# Fitting a nanobody to a staphylococcal DUF1798 protein

How can a binder cover a surface where oily and charged side chains lie side by side? Burying nonpolar groups is usually favorable, but stripping water from a carboxylate is costly unless a polar partner takes its place. The target, a DUF1798 family protein from Staphylococcus, poses this problem with a largely helical site that mixes valines and aromatic rings with several acidic residues.

Target sequence: MYNDMIAVNQAIQQRFQLAKQGHTFNFETEIKPFVAKVDALVSSFKQQFHIVTSYPYFNSHKFNRFIQLIEEVSVECHYKNTSIKVFNDKIKVITHDLNYLKQMSEQKNV

Starting nanobody (VHH) sequence: EVQLLESGGGLVQPGGSLRLSCAASGFTVYDSSMSWVRQAPGKGPEWVSGILRNQDITMYADSVKGRFTISRDNSKNTLYLQMNSLRAEDTAVYYCAKHKGYYGWDGNFEYRGQGTLVTVSS

Predicted complex (target, then binder):
């Protein structure tokens, strides 16, 4: 699950690089299917609410904020007019949280 | 208390232009993700264009990209749709919509107006 989310976070950043270089994504064949894949992965993550909110420093507010940020960047990455600073600030938070969640999930299995 | 009032529809020839307006009250347009949705006779709703909350990011369905421009005027709390190069298939009732979610193409909206009719016919 977290490896898949990390891969999606990387794909989001790759799409943003293309958008800033002037690439225009097709709405029906590129944007909608990609956002649907991210939404499906987020839906699976939501099933982990009780486990994740039991981790130190990952309460229900942070859980909901993490989901919100991923949903936002999954759309925003396709558009040239997205603020680079705002987008990168969101990606920083998502990346930090994914690394923490992966680490915590691996500790629980030990 | 939320109201959305569309205006600017009418009869226009193919290749013509129209500008739709959506006057909003009861909320701030800039703080909401907003869309134009259209419904042609005998068809289901079709998302046309959207603008993301707190950003100047505009989005378009492939069928209207390059011909339509969504915008907002925050001082008037009003959303606009500039429609150029109109075609017969653009004939529909056009609705302004306030969405629950971040984007509008999933059809998950809180409020929409009563609509304004656009007829494109020679």
């Amino acid at each position: 699950m977290y490896n898949d989310m990390i891969a999606v976070n990387q794909a989001i950043q790759q799409r943003f690089q293309l958008a800033k270089q002037g690439h225009t994504f097709n709405f029906e064949t590129e944007i909608k299917p990609f956002v649907a894949k991210v939404d499906a992965l987020v839906s699976s993550f939501k099933q982990q609410f009780h486990i994740v909110t039991s981790y130190p420093y990952f309460n229900s507010h942070k859980f909901n904020r993490f989901i919100q940020l991923i949903e936002e960047v999954s759309v925003e990455c396709h558009y040239k007019n997205t603020s680079i600073k705002v987008f990168n600030d969101k990606i920083k938070v998502i990346t930090h949280d994914l690394n923490y969640l992966k680490q915590m999930s691996e500790q629980k299995n030990v | 208390e939320v109201q959305l009032l569309e205006s600017g529809g009418g009869l226009v020839q193919p290749g013509g232009s129209l500008r739709l307006s959506c006057a909003a009250s009861g909320f701030t347009v800039y703080d909401s993700s907003m869309s134009w949705v259209r419904q042609a006779p005998g068809k289901g709703p079709e998302w046309v264009s959207g603008i993301l909350r707190n950003q100047d990011i505009t989005m378009y369905a492939d069928s209207v990209k390059g011909r339509f421009t969504i915008s907002r005027d925050n001082s008037k709390n009003t959303l606009y749709l500039q429609m150029n190069s109109l075609r017969a298939e653009d004939t529909a009732v056009y609705y302004c919509a306030k969405h629950k979610g971040y984007y509008g193409w999933d059809g998950n909206f809180e409020y929409r107006g009563q609509g304004t009719l656009v007829t494109v016919s020679s």

Residues are numbered sequentially along each chain, not by an antibody convention. All structures and binding effects here are computed, and only experiments could confirm them. Each mutant is built on and compared with the baseline, the best design so far, beginning with the starting nanobody.

## Y103F

What happens when Y103F removes a hydroxyl from the binder's CDR3 loop?

Result: Computed binding goes down. Tyr103 lies against target Val35 and Val75 and hydrogen-bonds to Asp39. Phenylalanine cannot make that bond and only grazes Val75. Binder Trp105 also loses contact with target Ile31 and Val75, although binder Tyr102 gains contact with target Glu71. In this setting, the hydroxyl may help seat the loop.

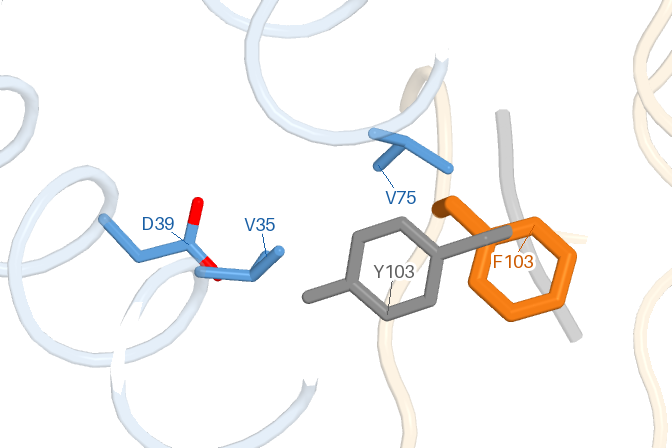
Y103F is shown with the old side chain in gray, the new one in orange, and target Val35, Asp39 and Val75 in blue. In every panel, a dashed line is a polar contact in that particular model; the text counts only contacts that most of the models share.

## Y103G

How does the binder respond when Y103G removes that side chain entirely?

Result: Computed binding goes down sharply. No reliable bound arrangement emerges for this mutant, so its contacts cannot be read. Glycine offers nothing to cover target Val35 and Val75 or to reach Asp39, and its flexibility may also loosen CDR3.

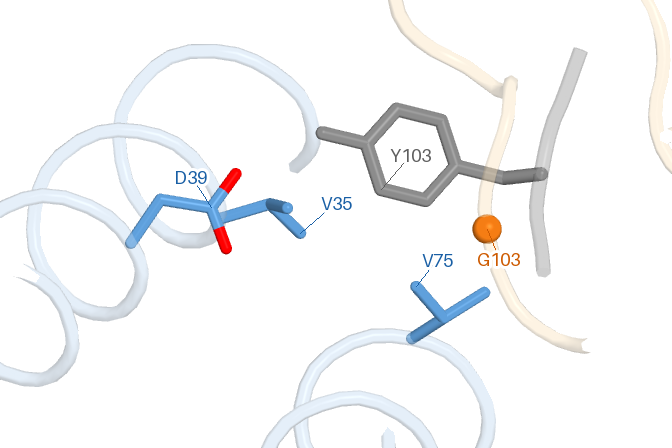
Y103G is laid onto the baseline's pose beside target Val35, Asp39 and Val75.

## Y103L

What does Y103L do by putting a branched, nonpolar side chain here?

Result: There is a large drop in computed binding. The placement of the binder is again uncertain. Leucine is chemically suited to the target's valines, but it lacks tyrosine's flat face, reach and hydroxyl, which suggests that oiliness alone is insufficient.

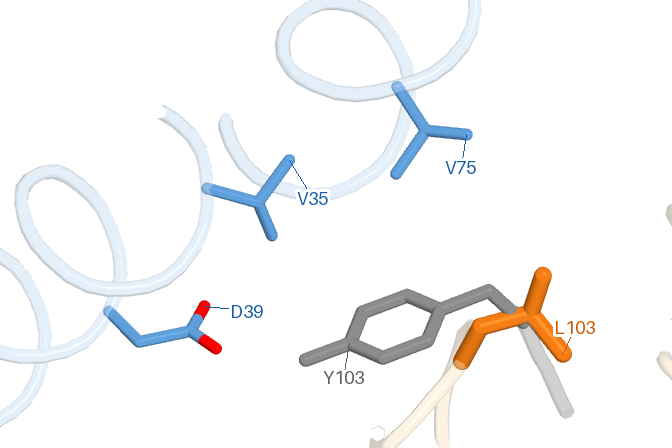
Y103L appears with target Val35, Asp39 and Val75.

## W105Y

What follows when W105Y exchanges one CDR3 aromatic for another?

Result: Computed binding falls steeply. Trp105 spans target Phe27, Ile31, Lys32, Val35 and Val75, whereas the tyrosine mutant has no dependable modelled position. A smaller ring with a polar tip probably cannot cover this broad, mostly nonpolar patch as tryptophan does.

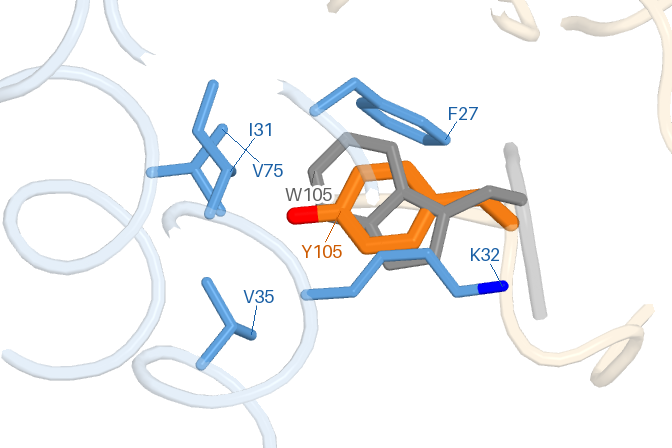
W105Y is drawn among target Phe27, Ile31, Lys32, Val35 and Val75.

## Y102N

How does Y102N, which places a small polar amide in CDR3, compare with the baseline?

Result: It sends computed binding down. Tyr102 rests along target Glu72, Val75 and Glu76 and hydrogen-bonds to Glu76, while asparagine merely brushes Glu71 and Glu72. The binder's framework residue Asp62 also loses its hold on target Phe27 and Glu28. Asparagine can donate hydrogen bonds, but it seems too short to stand in for the ring.

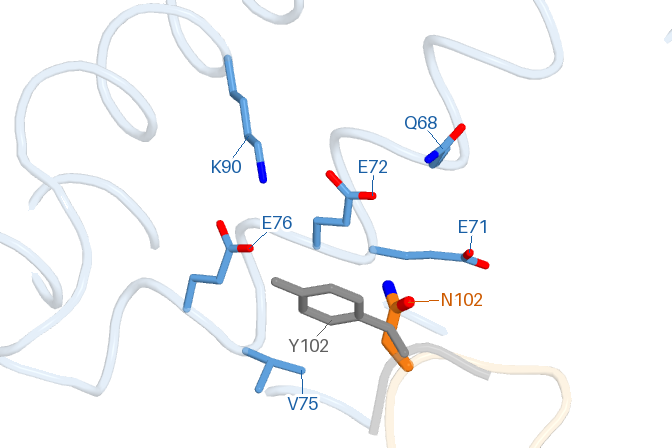
Y102N is shown near target residues including Glu71, Glu72, Val75 and Glu76.

## I57K

What is the effect of I57K, which adds a positive charge to CDR2?

Result: Computed binding goes far down. Ile57 sits against Tyr79 and Thr82 in a target loop, and with lysine the complex cannot be modelled with confidence. Although the site is acidic overall, this corner probably prefers a compact nonpolar group to a long, charged one.

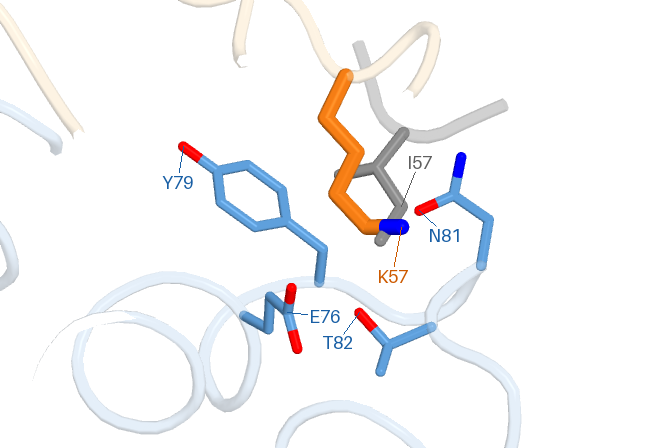
I57K appears beside target Glu76, Tyr79, Asn81 and Thr82.

## Y102F

What happens when Y102F keeps this CDR3 ring but removes its hydroxyl?

Result: Computed binding holds about steady. Phenylalanine gives up the hydrogen bond to target Glu76 but still lies along Glu72, Val75 and Glu76. Taken with Y102N, this suggests that the ring matters more than the hydroxyl in the present baseline, which keeps its tyrosine.

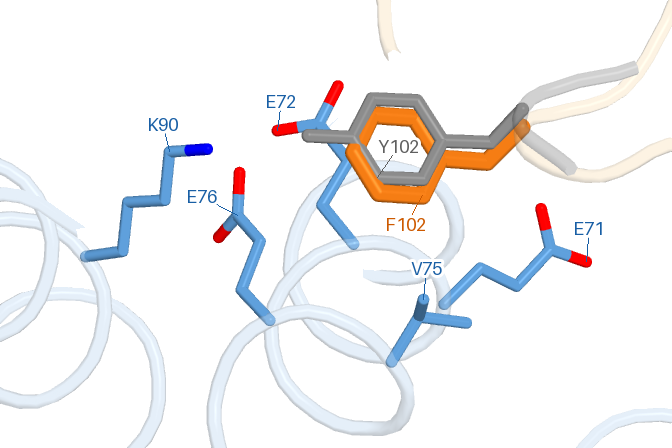
Y102F is drawn with target Glu71, Glu72, Val75, Glu76 and Lys90.

## I57V

How does the binder fare when I57V shortens this CDR2 side chain by one carbon?

Result: Computed binding goes up, and this mutant becomes the baseline. Valine keeps the contact with target Tyr79 and meets Asn81 in place of Thr82. Unlike lysine, it preserves a branched, nonpolar shape, and its smaller size may fit the target loop more comfortably.

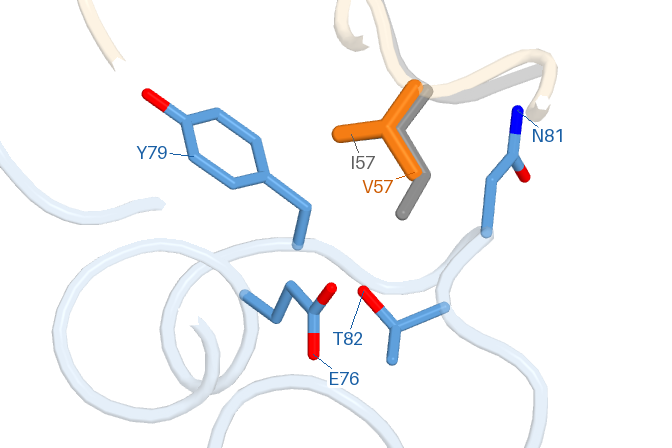
I57V is shown next to target Glu76, Tyr79, Asn81 and Thr82.

## Q55V, Y103F and G104P

What comes of combining Q55V in CDR2 with Y103F and G104P in CDR3?

Result: Together they move computed binding up, and all three enter the baseline. Val55 trades glutamine's hydrogen bond to target Glu76 for a faint touch. Phe103 loses the bond to target Asp39 but fits against Val35, Asp39, Glu71 and Val75. Neither glycine nor proline at binder position 104 makes lasting contact. Among other shifts, binder Met59 moves from target Tyr79 to Phe27, and binder Val57 leaves target Asn81.

Proline restricts the backbone and might hold CDR3 in a shape that suits phenylalanine. That could explain the contrast with Y103F alone, but no single edit can take the credit.

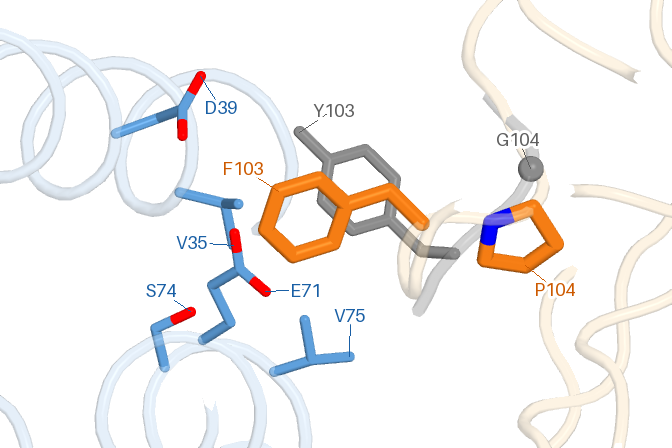
Y103F and G104P appear with target Val35, Asp39, Glu71, Ser74 and Val75.

## L52V

What does L52V do by trimming a nonpolar side chain in CDR2?

Result: Computed binding rises, so the edit joins the baseline. Leu52 presses against target Val75, which valine scarcely reaches. Meanwhile, binder Val55 settles onto target Glu76, and binder Asp62 gains a backbone hydrogen bond to target Glu28, though their negative charges come close. The smaller residue may let other parts of the interface sit better.

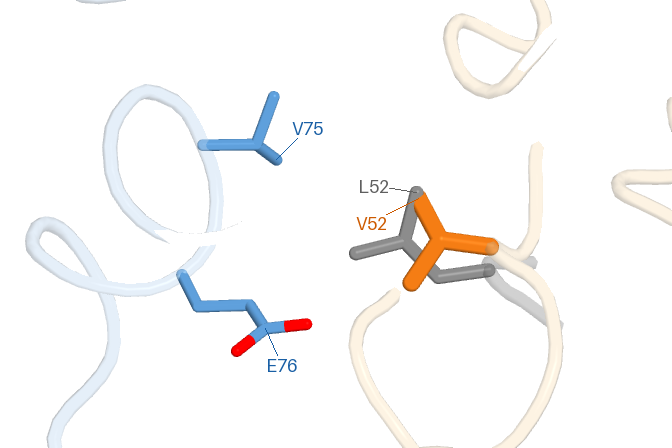
L52V is drawn beside target Val75 and Glu76.

## Y102K

What follows when Y102K replaces a CDR3 ring with a flexible, positively charged chain?

Result: Computed binding goes down by a wide margin. Tyr102 now covers target Glu71, Glu72 and Val75 while bonding to Glu76, and the lysine mutant yields no trustworthy complex. Any attraction to the glutamates apparently fails to repay the loss of the ring.

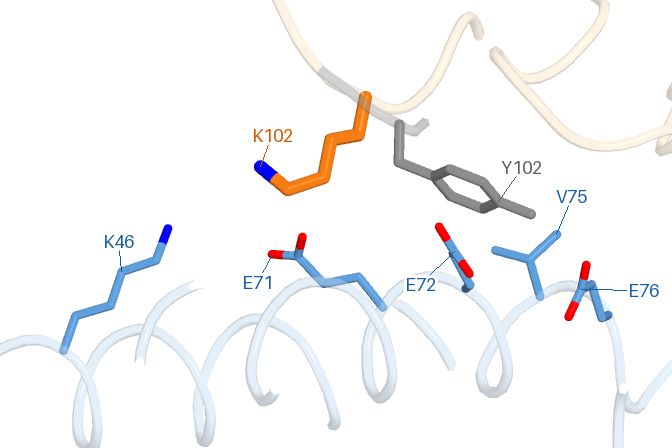
Y102K is shown with target Lys46, Glu71, Glu72, Val75 and Glu76.

## M59L

How does M59L, a swap between similarly sized nonpolar residues in CDR2, affect the binder?

Result: The edit takes computed binding far down. Both residues contact target Phe27, so the visible losses lie elsewhere. Binder Arg53 loses its salt bridge to target Glu72, Val55 its contact with target Glu76, and Asp56 its backbone hydrogen bond to target Asn81. Branched leucine may displace CDR2 where the more pliable methionine adapts.

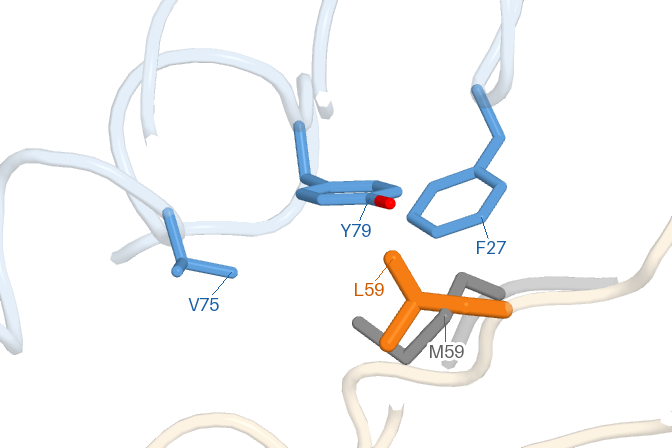
M59L appears near target Phe27, Val75 and Tyr79.

## T58Y

What happens when T58Y introduces a large aromatic side chain into CDR2?

Result: Computed binding moves down. Threonine and tyrosine alike only skim target Tyr79, so the added bulk buys no new contact. Binder Asp62 loses a hydrogen bond to target Asn26, but the local contacts do not explain the decline.

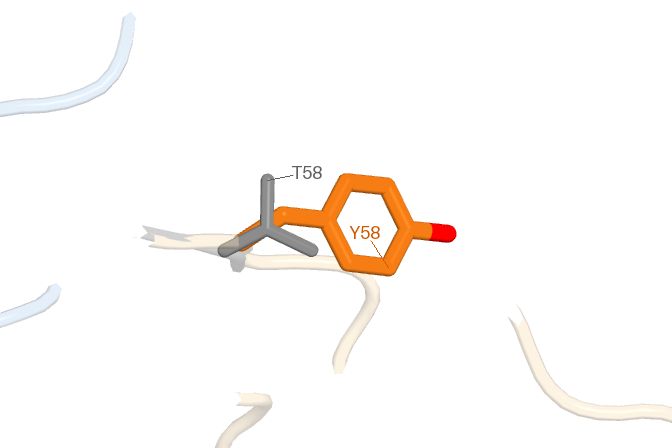
T58Y is shown with no target residue close enough to be drawn.

## R53F

What is the effect of R53F, which exchanges a CDR2 charge for an aromatic ring?

Result: For this mutant, computed binding goes down. Arg53 forms a salt bridge with target Glu72, whereas phenylalanine makes only glancing contact with Gln68 and Glu72. The likely cost is a lost charge pair with little nonpolar burial in return.

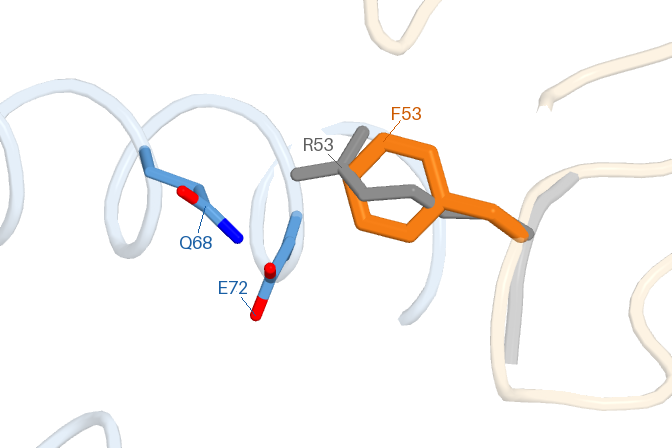
R53F is drawn next to target Gln68 and Glu72.

## N54G, V57I and P104A

How do N54G and V57I in CDR2 behave together with P104A in CDR3?

Result: Computed binding drops a long way. Binder positions 54 and 104 make no persistent contact before or after. Ile57 keeps target Tyr79 and adds Glu76, which binder Val55 leaves. Binder Met59 shifts from target Phe27 to Tyr79, and binder Asp62 loses its backbone bond to target Glu28. Looser loops and extra bulk at position 57 could both contribute, but their effects cannot be separated.

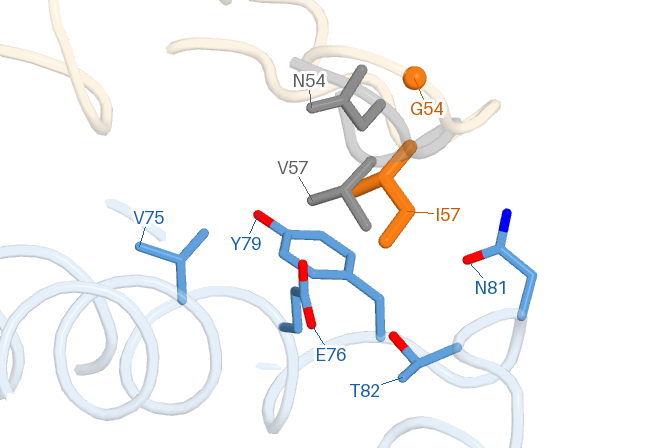
V57I and N54G appear with target Val75, Glu76, Tyr79, Asn81 and Thr82.

## W105P

What does W105P do by placing a second proline beside Pro104 in CDR3?

Result: It drives computed binding sharply down. Trp105 covers target Phe27, Lys32, Val35 and Val75, and no convincing bound model is found with proline. As with W105Y, lost surface is a plausible cause, perhaps compounded here by a constrained backbone.

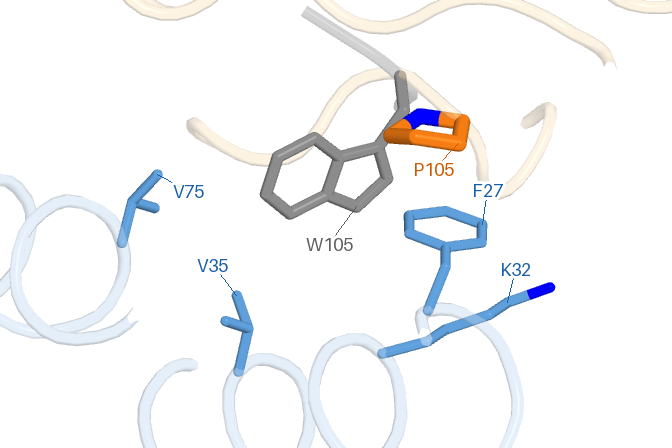
W105P is shown among target Phe27, Lys32, Val35 and Val75.

## F103L

How does the binder respond when F103L turns this CDR3 residue from aromatic to aliphatic?

Result: Computed binding goes down heavily. Phe103 reaches target Val35, Asp39, Glu71 and Val75, of which leucine retains only Val35. Binder Asp62 also loses its hydrogen bonds to target Asn26 and Glu28. Together with Y103L, this points to a need for a broad ring.

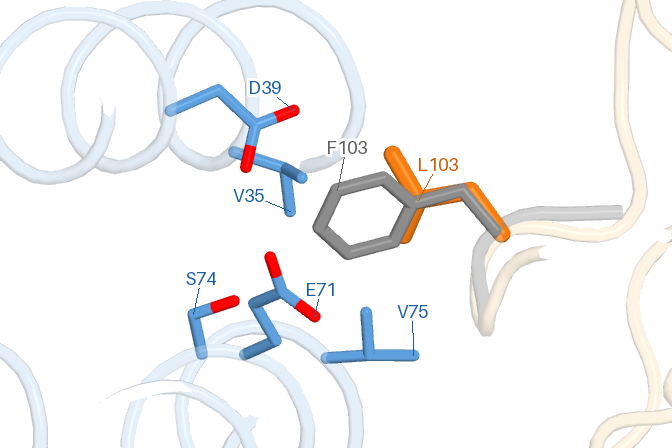
F103L is drawn with target Val35, Asp39, Glu71, Ser74 and Val75.

## Y102F on the current baseline

What does Y102F do now that nearby CDR2 and CDR3 residues have changed?

Result: This time computed binding goes far down. The ring still meets target Glu71, Glu72 and Val75, but the hydrogen bond to Glu76 is gone. Binder Arg53 switches its salt bridge from target Glu72 to Glu71, and binder Asp56 and Asp62 lose their bonds to target Asn81 and Asn26, respectively. New contacts from binder Val55 and Val57 do not compensate.

One possible reason is that binder Gln55 also bonded to target Glu76 in the earlier baseline. Val55 cannot, so the tyrosine hydroxyl may now be harder to spare.

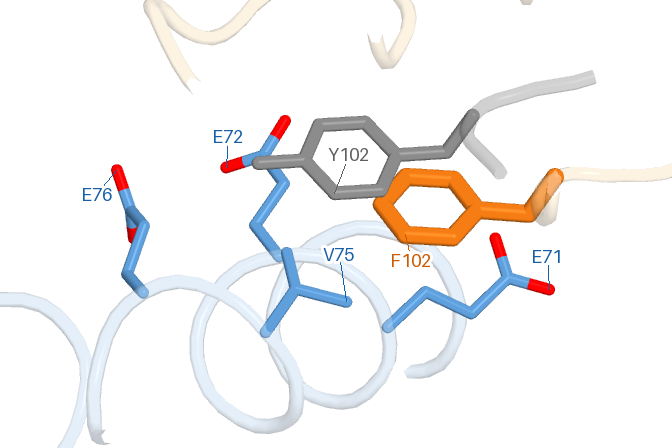
Y102F appears beside target Glu71, Glu72, Val75 and Glu76.

## What this target wants from a binder

The best design carries L52V, Q55V, I57V, Y103F and G104P. Its computed binding is far above that of the start, and its interface is predicted with confidence.

Its sequence is: EVQLLESGGGLVQPGGSLRLSCAASGFTVYDSSMSWVRQAPGKGPEWVSGIVRNVDVTMYADSVKGRFTISRDNSKNTLYLQMNSLRAEDTAVYYCAKHKGYFPWDGNFEYRGQGTLVTVSS

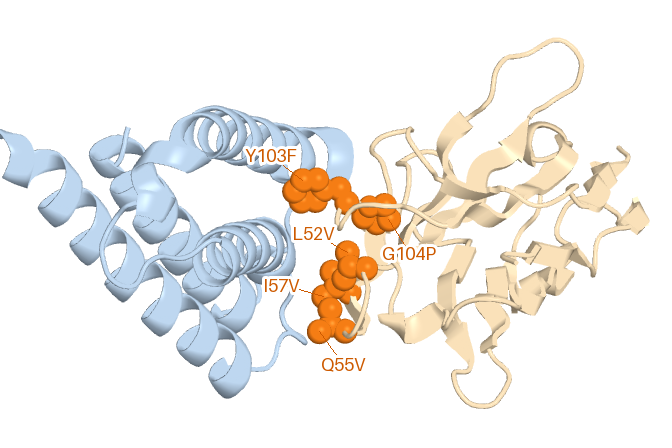
The whole final complex shows the target in pale blue and the binder in pale orange, with side chains that differ from the start as orange spheres.

The predictions favor an aromatic CDR3 gathered around target Val35 and Val75. Binder position 105 calls for tryptophan, which extends to target Phe27 and Lys32. Position 103 needs a ring, with tyrosine preferred in the starting loop and phenylalanine working alongside Val55 and Pro104. At position 102, tyrosine is the safer choice because it both covers the helix and bonds to target Glu76.

In CDR2, the predictions favor Arg53 opposite target Glu72, flexible Met59 against target Phe27, and compact valines at 52 and 57, the latter against target Tyr79. The binder's framework supports the modelled interface through Trp47 and Asp62, which engage the target from Asn26 to Glu28.

The predictions argue against replacing the CDR3 rings with small or aliphatic residues, branching position 59, placing tyrosine at 58, or adding lysine at 57 or 102 simply because the site is acidic. They also favor retesting an edit whenever its neighbors change, since a group that is dispensable in one baseline can matter greatly in another.